Interviewer: What surface of the target does this antibody cover?

Designer: A mostly helical face of the bacterial conjugal transfer protein TraB. Two helical stretches and a short loop present a hydrophobic patch bordered by charged side chains.

Interviewer: The target sequence is: MASSIDEQILRASKEIVVKFIESGRLSPTTFPETFKTIYNAVEETVKGESSAAQENNPQKNEADSCT

The starting Fv, with heavy chain (HC) and light chain (LC), is: VH: QVQLQQSGAELMNPGASVKISCKSTGYNFKLSLIEWVKQRPGHGLEWMGEIIIVLNNTNHNEKFKGKAIFTADASSNTAYMELSSLTSEDSAVYYCARIEFDDIFAADYWGQGTLVTVSA VL: DVLMTQTPLSLPVSLGDQASISCRSSQTLLLSDGTNLLEWYLQKPGQSPKLLIYKGTSRFSGVPDRVSGSGSGTDFTLKISRVEAEDLGVYYCFQGGHLPLTFGGGTKLEIK

Predicted complex (target, then binder):
């Protein structure tokens, strides 16, 4: 059930974390907790924005704009 | 659209503390870093440190550990820097700048700067 | 700390000239994806710095084509092909690859 959006969120989160590690901003010892935090924030942003965009579509588009 | 609005100029006595605010609008503050940069009159730019908003984690230039404290309030989209034990060497313009978690990953928008003057 | 060395410190030009500014870092800024954590900023008198170049070579939105960045690793160059009045000010390179993050000393681009 992983969607294309979920794969994009994972990829974006990985890219952010890699940049943080390579720039010395993230210790490897804190990686698992930091990854989860970044992943959840990216997911909230993307899926919150997608929900808002669908709510702005007034029934002229396909069935995925159900409320 | 993206804006960082800093608090106004401060005239301070030696030994006092000052807290500078940096209010962000027009972007996702939580998915960003706020950088703090010092510029003394006639000098270049000096990186003081940063706060990673979503993590509430800070990194300091060693020179400013004990001098500067970085905080943020995600509910008001505002970052803060507090300078303590002010001396004339703290007289400078202080900038905040944001780094968003995107492909750019650079300080693309800056506050207008806050002048701090510490009387002799 | 990574030392960022800019040359020259002052660059007098005539309008329409080509300008070239060098920035060298004491450690590599190259990332695994082939980009560099190297930025160029312009600061005009009385203004905040403005981002010109990120990732060593990418122009930020609104930066004209006559401004370009090149180089990789430890050796970077900013070029302005035809200097205009709006290009005058102090240019800083900046490395974001190693804490503490550091600026170069600046290069003042000014009219002869």
């Amino acid at each position: 059930m992983a969607s294309s959006i979920d794969e994009q969120i994972l990829r974006a989160s990985k890219e952010i974390v890699v940049k943080f590690i390579e720039s010395g901003r993230l210790s490897p010892t804190t990686f698992p907790e930091t990854f989860k935090t970044i992943y959840n924030a990216v997911e909230e942003t993307v899926k919150g924005e997608s929900s808002a965009a669908q709510e702005n579509n007034p029934q002229k588009n396909e069935a995925d704009s159900c409320t | 659209q993206v804006q960082l609005q800093q608090s106004g100029a401060e005239l301070m006595n030696p030994g006092a503390s000052v807290k500078i605010s940096c209010k962000s609008t027009g972007y996702n503050f939580k998915l960003s870093l706020i950088e703090w940069v010092k510029q003394r009159p006639g000098h270049g730019l000096e990186w003081m440190g940063e706060i990673i908003i979503v993590l509430n984690n800070t990194n300091h230039n060693e020179k400013f550990k004990g001098k500067a404290i970085f905080t943020a309030d995600a509910s008001s989209n505002t970052a803060y820097m507090e300078l303590s034990s002010l001396t004339s060497e703290d007289s400078a313009v202080y900038y905040c700048a944001r780094i968003e978690f995107d492909d750019i990953f650079a300080a693309d928008y800056w506050g207008q700067g806050t002048l701090v003057t510490v009387s002799a | 700390d990574v030392l960022m060395t800019q040359t020259p410190l002052s660059l007098p030009v005539s309008l329409g000239d080509q300008a070239s500014i060098s920035c060298r870092s004491s450690q590599t800024l190259l990332l695994s994806d082939g980009t560099n954590l190297l930025e160029w900023y312009l600061q005009k008198p009385g203004q905040s710095p403005k981002l010109l170049i990120y990732k060593g070579t990418s122009r930020f939105s609104g930066v004209p084509d006559r401004v370009s960045g090149s180089g990789s690793g430890t050796d970077f160059t900013l070029k302005i092909s035809r200097v205009e009045a709006e290009d005058l000010g102090v240019y800083y390179c900046f490395q974001g690859g190693h804490l503490p993050l550091t600026f170069g000393g600046g290069t003042k681009l000014e009219i002869k």

How should we read the results?

Designer: All structures and binding effects here are computed, and none is measured. Numbering runs sequentially along each chain, and residues without HC or LC belong to the target. Each mutant is compared with the baseline, the best design so far.

Interviewer: What happens with HC L33I/E50R and LC G96Y together?

Designer: That mutant is predicted to bind far more weakly. Originally, HC L33 rests against R25, HC E50 forms a salt bridge with it, and LC G96 grazes S23 and R25. The mutant has no reliable pose. Putting a positive charge beside R25 is a plausible cause, though the replacements are not separated.

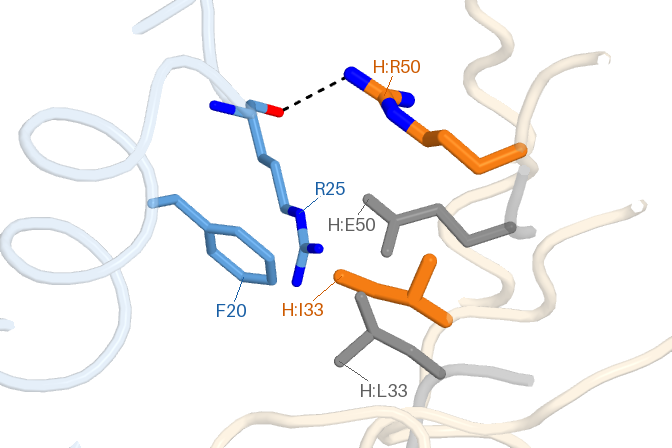
HC E50R and L33I near F20 and R25, with old side chains gray, new ones orange and target residues blue. The close-ups each come from a single predicted structure, whose polar contacts are dashed; the text goes by what most predictions agree on, which may be fewer bonds.

Interviewer: And HC N28G, in CDR-H1?

Designer: Predicted binding is unchanged. The asparagine hydrogen-bonds to T45, while glycine makes no lasting contact, so that bond seems dispensable.

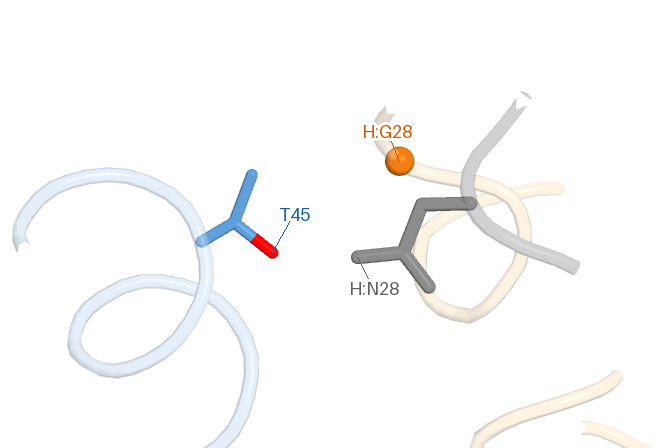
HC N28G with target T45.

Interviewer: What about LC G97R, in CDR-L3?

Designer: Computed binding goes up, and this becomes the baseline. Glycine only brushes E22 and S23, whereas arginine reaches far enough to hydrogen-bond to the E22 backbone. That bond, perhaps helped by positive charge near an acidic residue, appears to outweigh the loss of HC D102's backbone hydrogen bond to K19.

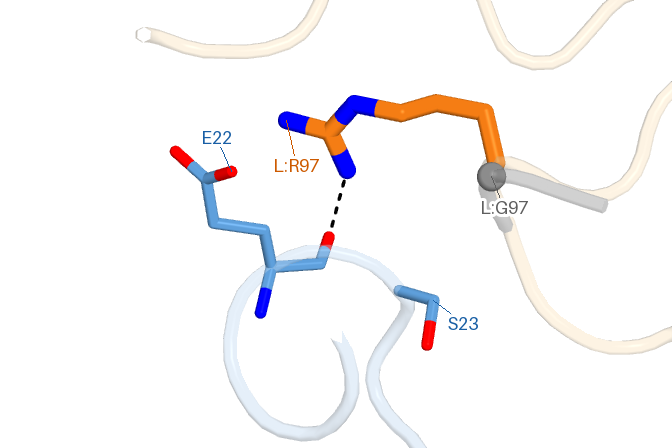
LC G97R with target E22 and S23.

Interviewer: How does LC L101F fare in the same loop?

Designer: It is predicted to bind about as well, so the baseline stays. The ring lies against R25, which leucine hardly reaches, and LC L37 meets S23. However, LC S32 loses a hydrogen bond to E22 and LC K55 nears the like-charged K19, possibly cancelling any benefit.

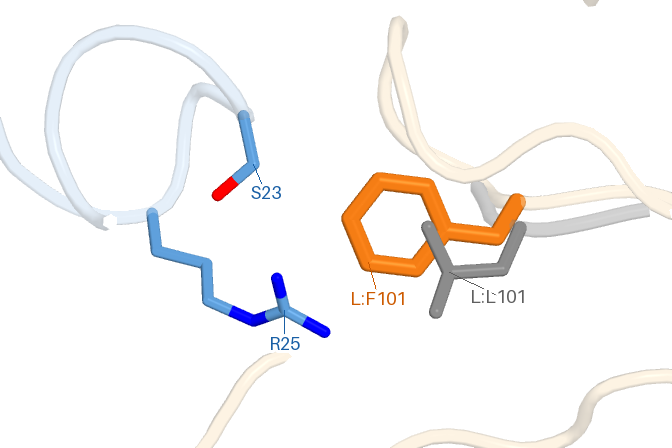
LC L101F with target S23 and R25.

Interviewer: What does HC F101L do in CDR-H3?

Designer: Computed binding holds level. Leucine covers I16 and F20 just as phenylalanine does, suggesting that this hydrophobic patch needs no aromatic partner here.

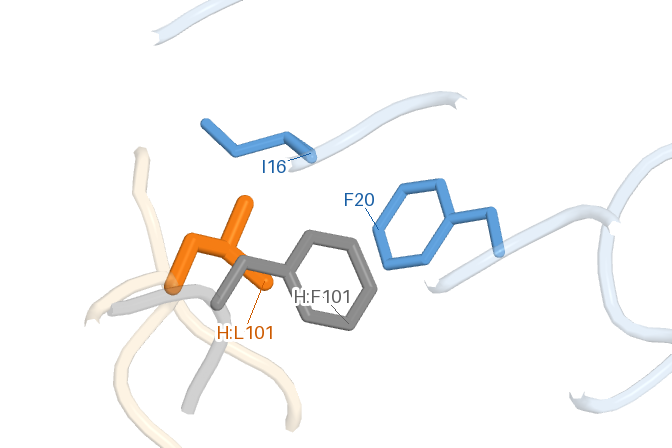
HC F101L with target I16 and F20.

Interviewer: And HC L33I by itself?

Designer: Predicted binding is unchanged. Both side chains lean on R25. LC L37 gains contact with S23, while HC L31 slips off V42 and HC E50 fits less closely against R25. This tolerance points to the other replacements as the trouble in the first mutant.

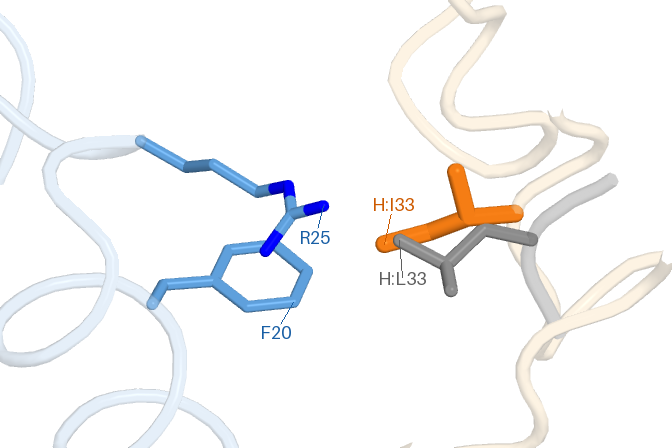
HC L33I with target F20 and R25.

Interviewer: Suppose HC F101L/D103E is combined with LC L101F?

Designer: The mutant is predicted to bind much like the baseline. HC L101 keeps I16 and F20 covered, and LC F101 meets R25 with the same surrounding shifts as before. HC D103 has no steady contact, and the longer glutamate only skims K19, forming no salt bridge.

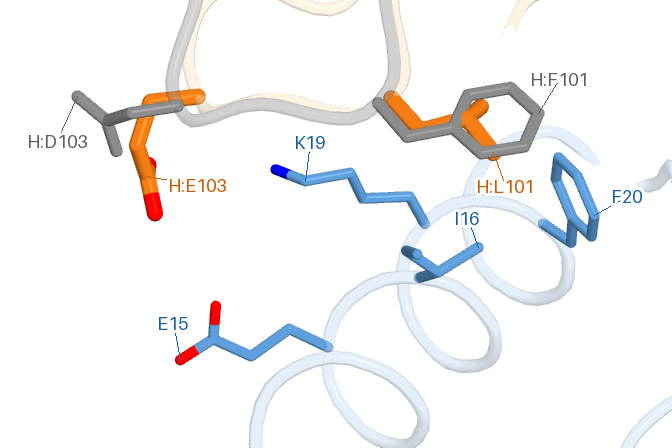
HC F101L and D103E with target E15, I16, K19 and F20.

Interviewer: What comes of HC L31W/N59W/F105Y?

Designer: Predicted binding is reduced. HC W31 keeps leucine's contacts with A41 and V42 but trades T45 for I16. HC W59 presses on R25, which asparagine scarcely touches, and HC Y105 retains K19 but loses F20. HC D102 regains its bond to K19, while HC N28 loses its bond to T45. Added bulk or poorer coverage of F20 could be responsible, but no single replacement can be blamed.

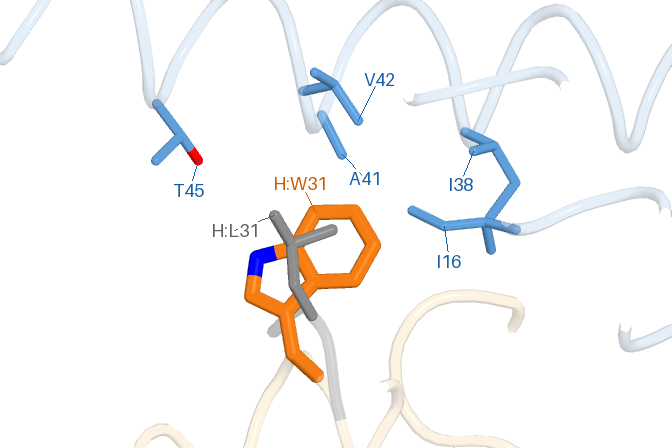
HC L31W with target I16, I38, A41, V42 and T45.

Interviewer: How about HC I52Y, in CDR-H2?

Designer: It is predicted to destabilize the complex greatly. Isoleucine sits against F20, and tyrosine extends to L26 as well. HC V54 meets T37 and HC N59 bonds to the R25 backbone, but HC E50 loses its close fit against R25 and LC K55 approaches K19. The large ring may force a poorer arrangement, despite the added contacts.

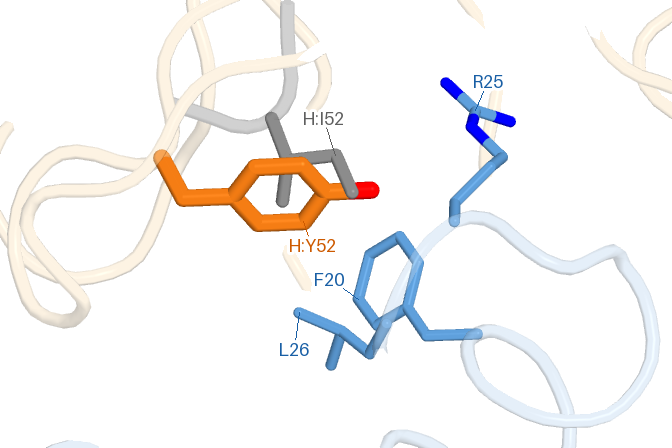
HC I52Y with target F20, R25 and L26.

Interviewer: And LC S32F, in CDR-L1?

Designer: Computed binding stays about the same. The backbone hydrogen bond to E22 survives, and ring contact with E22 replaces the serine side chain's hydrogen bond, apparently an even exchange.

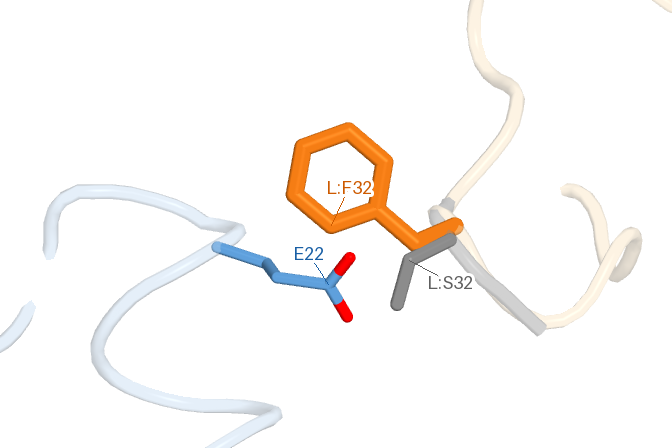
LC S32F with target E22.

Interviewer: What is the effect of HC F101P?

Designer: The mutant is predicted to bind no better or worse. Even proline's small, rigid ring keeps phenylalanine's contacts with I16 and F20, and HC N28 settles against T45. Nonpolar contact seems to matter more here than exact shape.

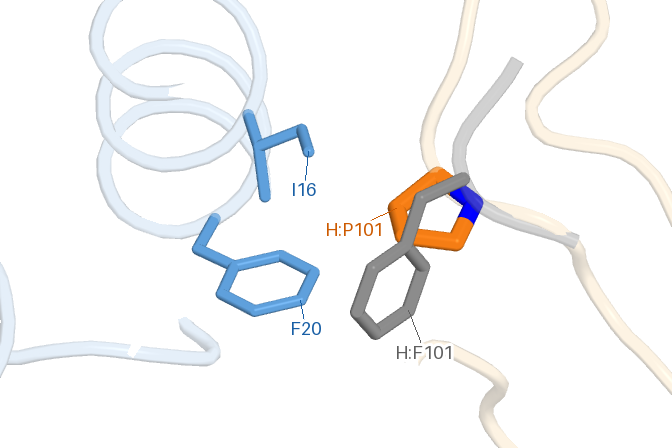
HC F101P with target I16 and F20.

Interviewer: What about HC L33M?

Designer: Predicted binding is again unchanged. Methionine lies along R25 as leucine does, and either can presumably cushion the arginine's hydrocarbon stem.

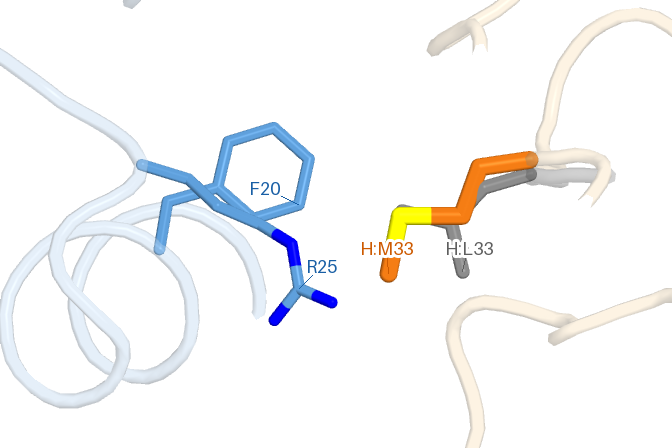
HC L33M with target F20 and R25.

Interviewer: And LC L101W?

Designer: Computed binding goes down. Tryptophan contacts both S23 and R25, where leucine just grazes R25, and LC K55 comes near K19. That repulsion also appears with phenylalanine, without a net penalty, so the larger ring may simply fit less well.

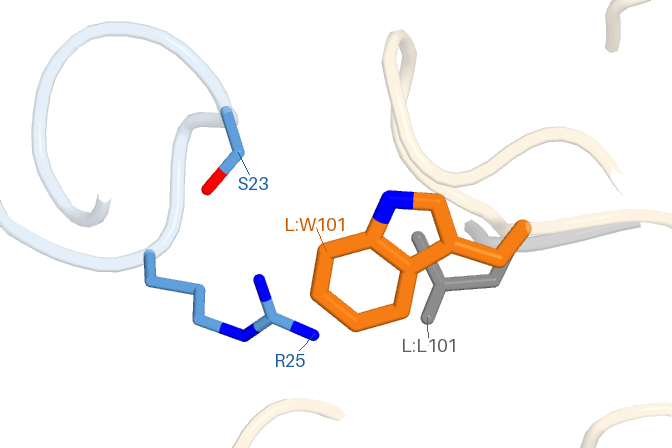
LC L101W with target S23 and R25.

Interviewer: How does HC K30T/L33Y/F101L compare?

Designer: It is predicted to bind worse. HC K30's salt bridge with E44 disappears, leaving threonine faintly touching A41. HC Y33 adds contact with F20 and a hydrogen bond to R25, and LC L101 closes on R25, but HC E50 sits less snugly there. HC L101 still covers I16 and F20 and is neutral alone, so suspicion falls on the lost salt bridge, the tyrosine, or both.

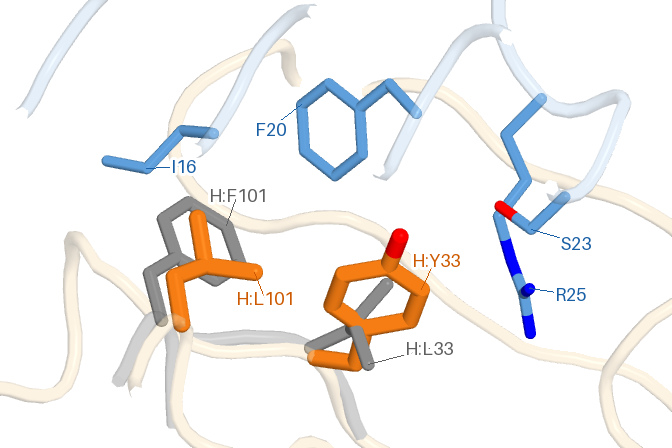
HC L33Y and F101L with target I16, F20, S23 and R25.

Interviewer: What does HC N59H do in CDR-H2?

Designer: It leaves predicted binding where it is. Histidine makes fuller contact with R25 than asparagine does, but extra contact there evidently need not help.

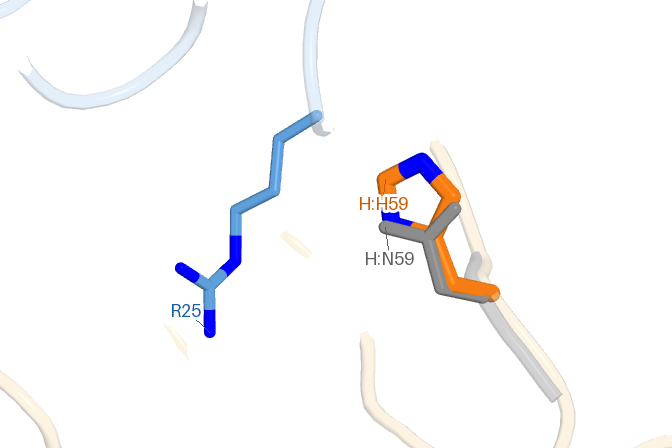
HC N59H with target R25.

Interviewer: And HC L31M/L33I with LC L101F?

Designer: This mutant is predicted to bind more tightly and becomes the baseline, keeping LC R97. HC M31 retains A41 but gives up leucine's contacts with V42 and T45. HC I33 stays against R25, and LC F101 joins it. HC D102 recovers its backbone bond to K19 and LC L37 meets S23. Meanwhile, the HC N28 bond to T45 and the LC S32 side-chain bond to E22 are lost, and LC D33 nears the like-charged E22.

These mixed contacts do not explain the gain. HC L33I and LC L101F are each neutral alone, so either the methionine or the combination may matter.

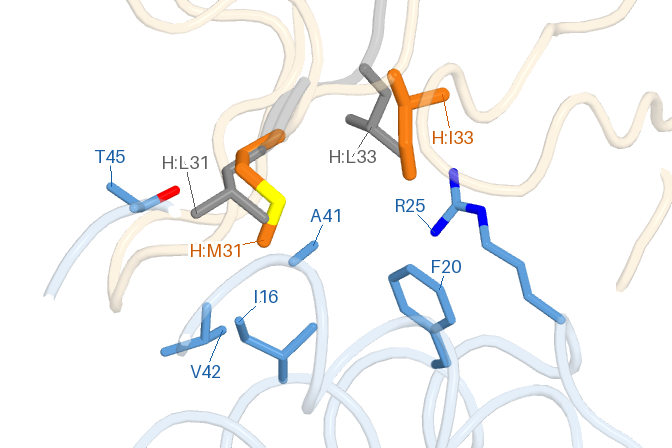
HC L31M and L33I with target I16, F20, R25, A41, V42 and T45.

Interviewer: From there, what about HC M31V?

Designer: Predicted binding is reduced. Valine also touches A41, but HC D102 loses its bond to K19 and HC F105 leaves R25. New contacts from HC I33 to F20, HC I52 to R25 and LC S32 to E22 do not compensate, nor does LC D33 moving away from E22. A short, branched side chain may seat the loops less favorably than flexible methionine.

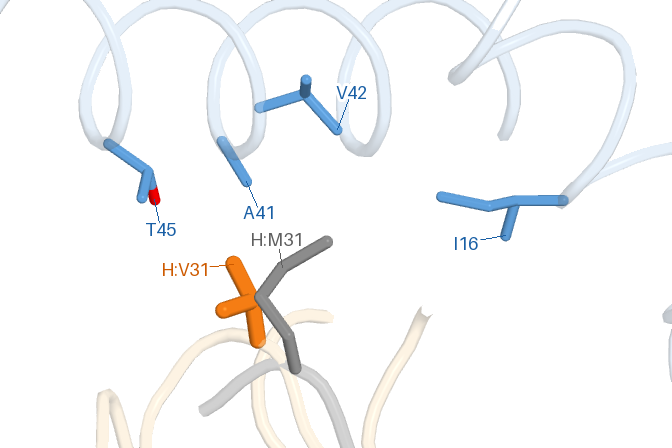
HC M31V with target I16, A41, V42 and T45.

Interviewer: And HC F101L on this baseline?

Designer: Computed binding is essentially unchanged, so it is not kept. Leucine preserves the contacts with I16 and F20. HC I52 gains R25, HC D102 loses its bond to K19, and the repulsion between LC D33 and E22 eases.

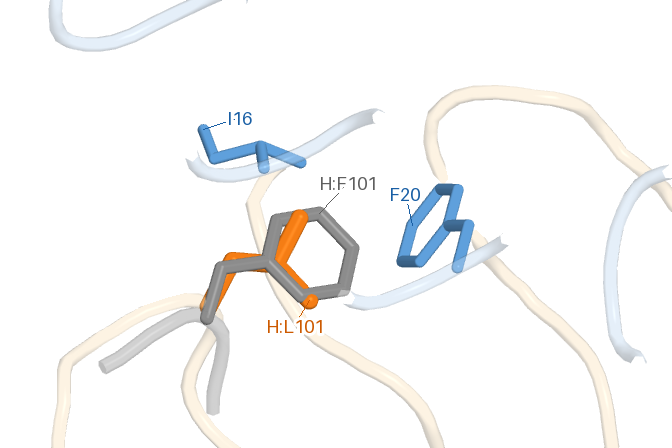
HC F101L with target I16 and F20.

Interviewer: Which design is best overall?

Designer: The one carrying HC L31M/L33I and LC G97R/L101F. It is predicted to bind far better than the start, with moderate confidence in the modelled interface.

Its sequence is: VH: QVQLQQSGAELMNPGASVKISCKSTGYNFKMSIIEWVKQRPGHGLEWMGEIIIVLNNTNHNEKFKGKAIFTADASSNTAYMELSSLTSEDSAVYYCARIEFDDIFAADYWGQGTLVTVSA VL: DVLMTQTPLSLPVSLGDQASISCRSSQTLLLSDGTNLLEWYLQKPGQSPKLLIYKGTSRFSGVPDRVSGSGSGTDFTLKISRVEAEDLGVYYCFQGRHLPFTFGGGTKLEIK

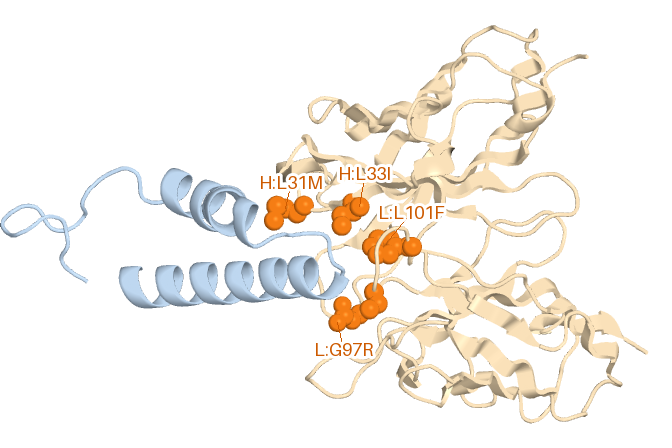
The final complex, with the target pale blue, the binder pale orange and side chains that differ from the start as orange spheres.

Interviewer: So what does this target want from a binder?

Designer: The predictions favor acidic partners for R25, at HC E35 and E50, surrounded by nonpolar side chains. Leucine, isoleucine or methionine serves at HC 33, and leucine or phenylalanine at LC 101. They also favor hydrophobic cover over F20 from HC I52, L55, F101 and F105, with considerable freedom of shape at HC 101, which also covers I16.

At the edges, they favor arginine at LC 97 reaching the E22 backbone, and methionine over valine at HC 31 beside A41. HC K30's salt bridge to E44 looks worth keeping, though its contribution is not isolated.

They argue against tyrosine at HC 52, tryptophan at LC 101 and, less certainly, positive charge at HC 50. On this surface, a larger side chain that touches more of the target is often predicted to bind no better, and sometimes much worse.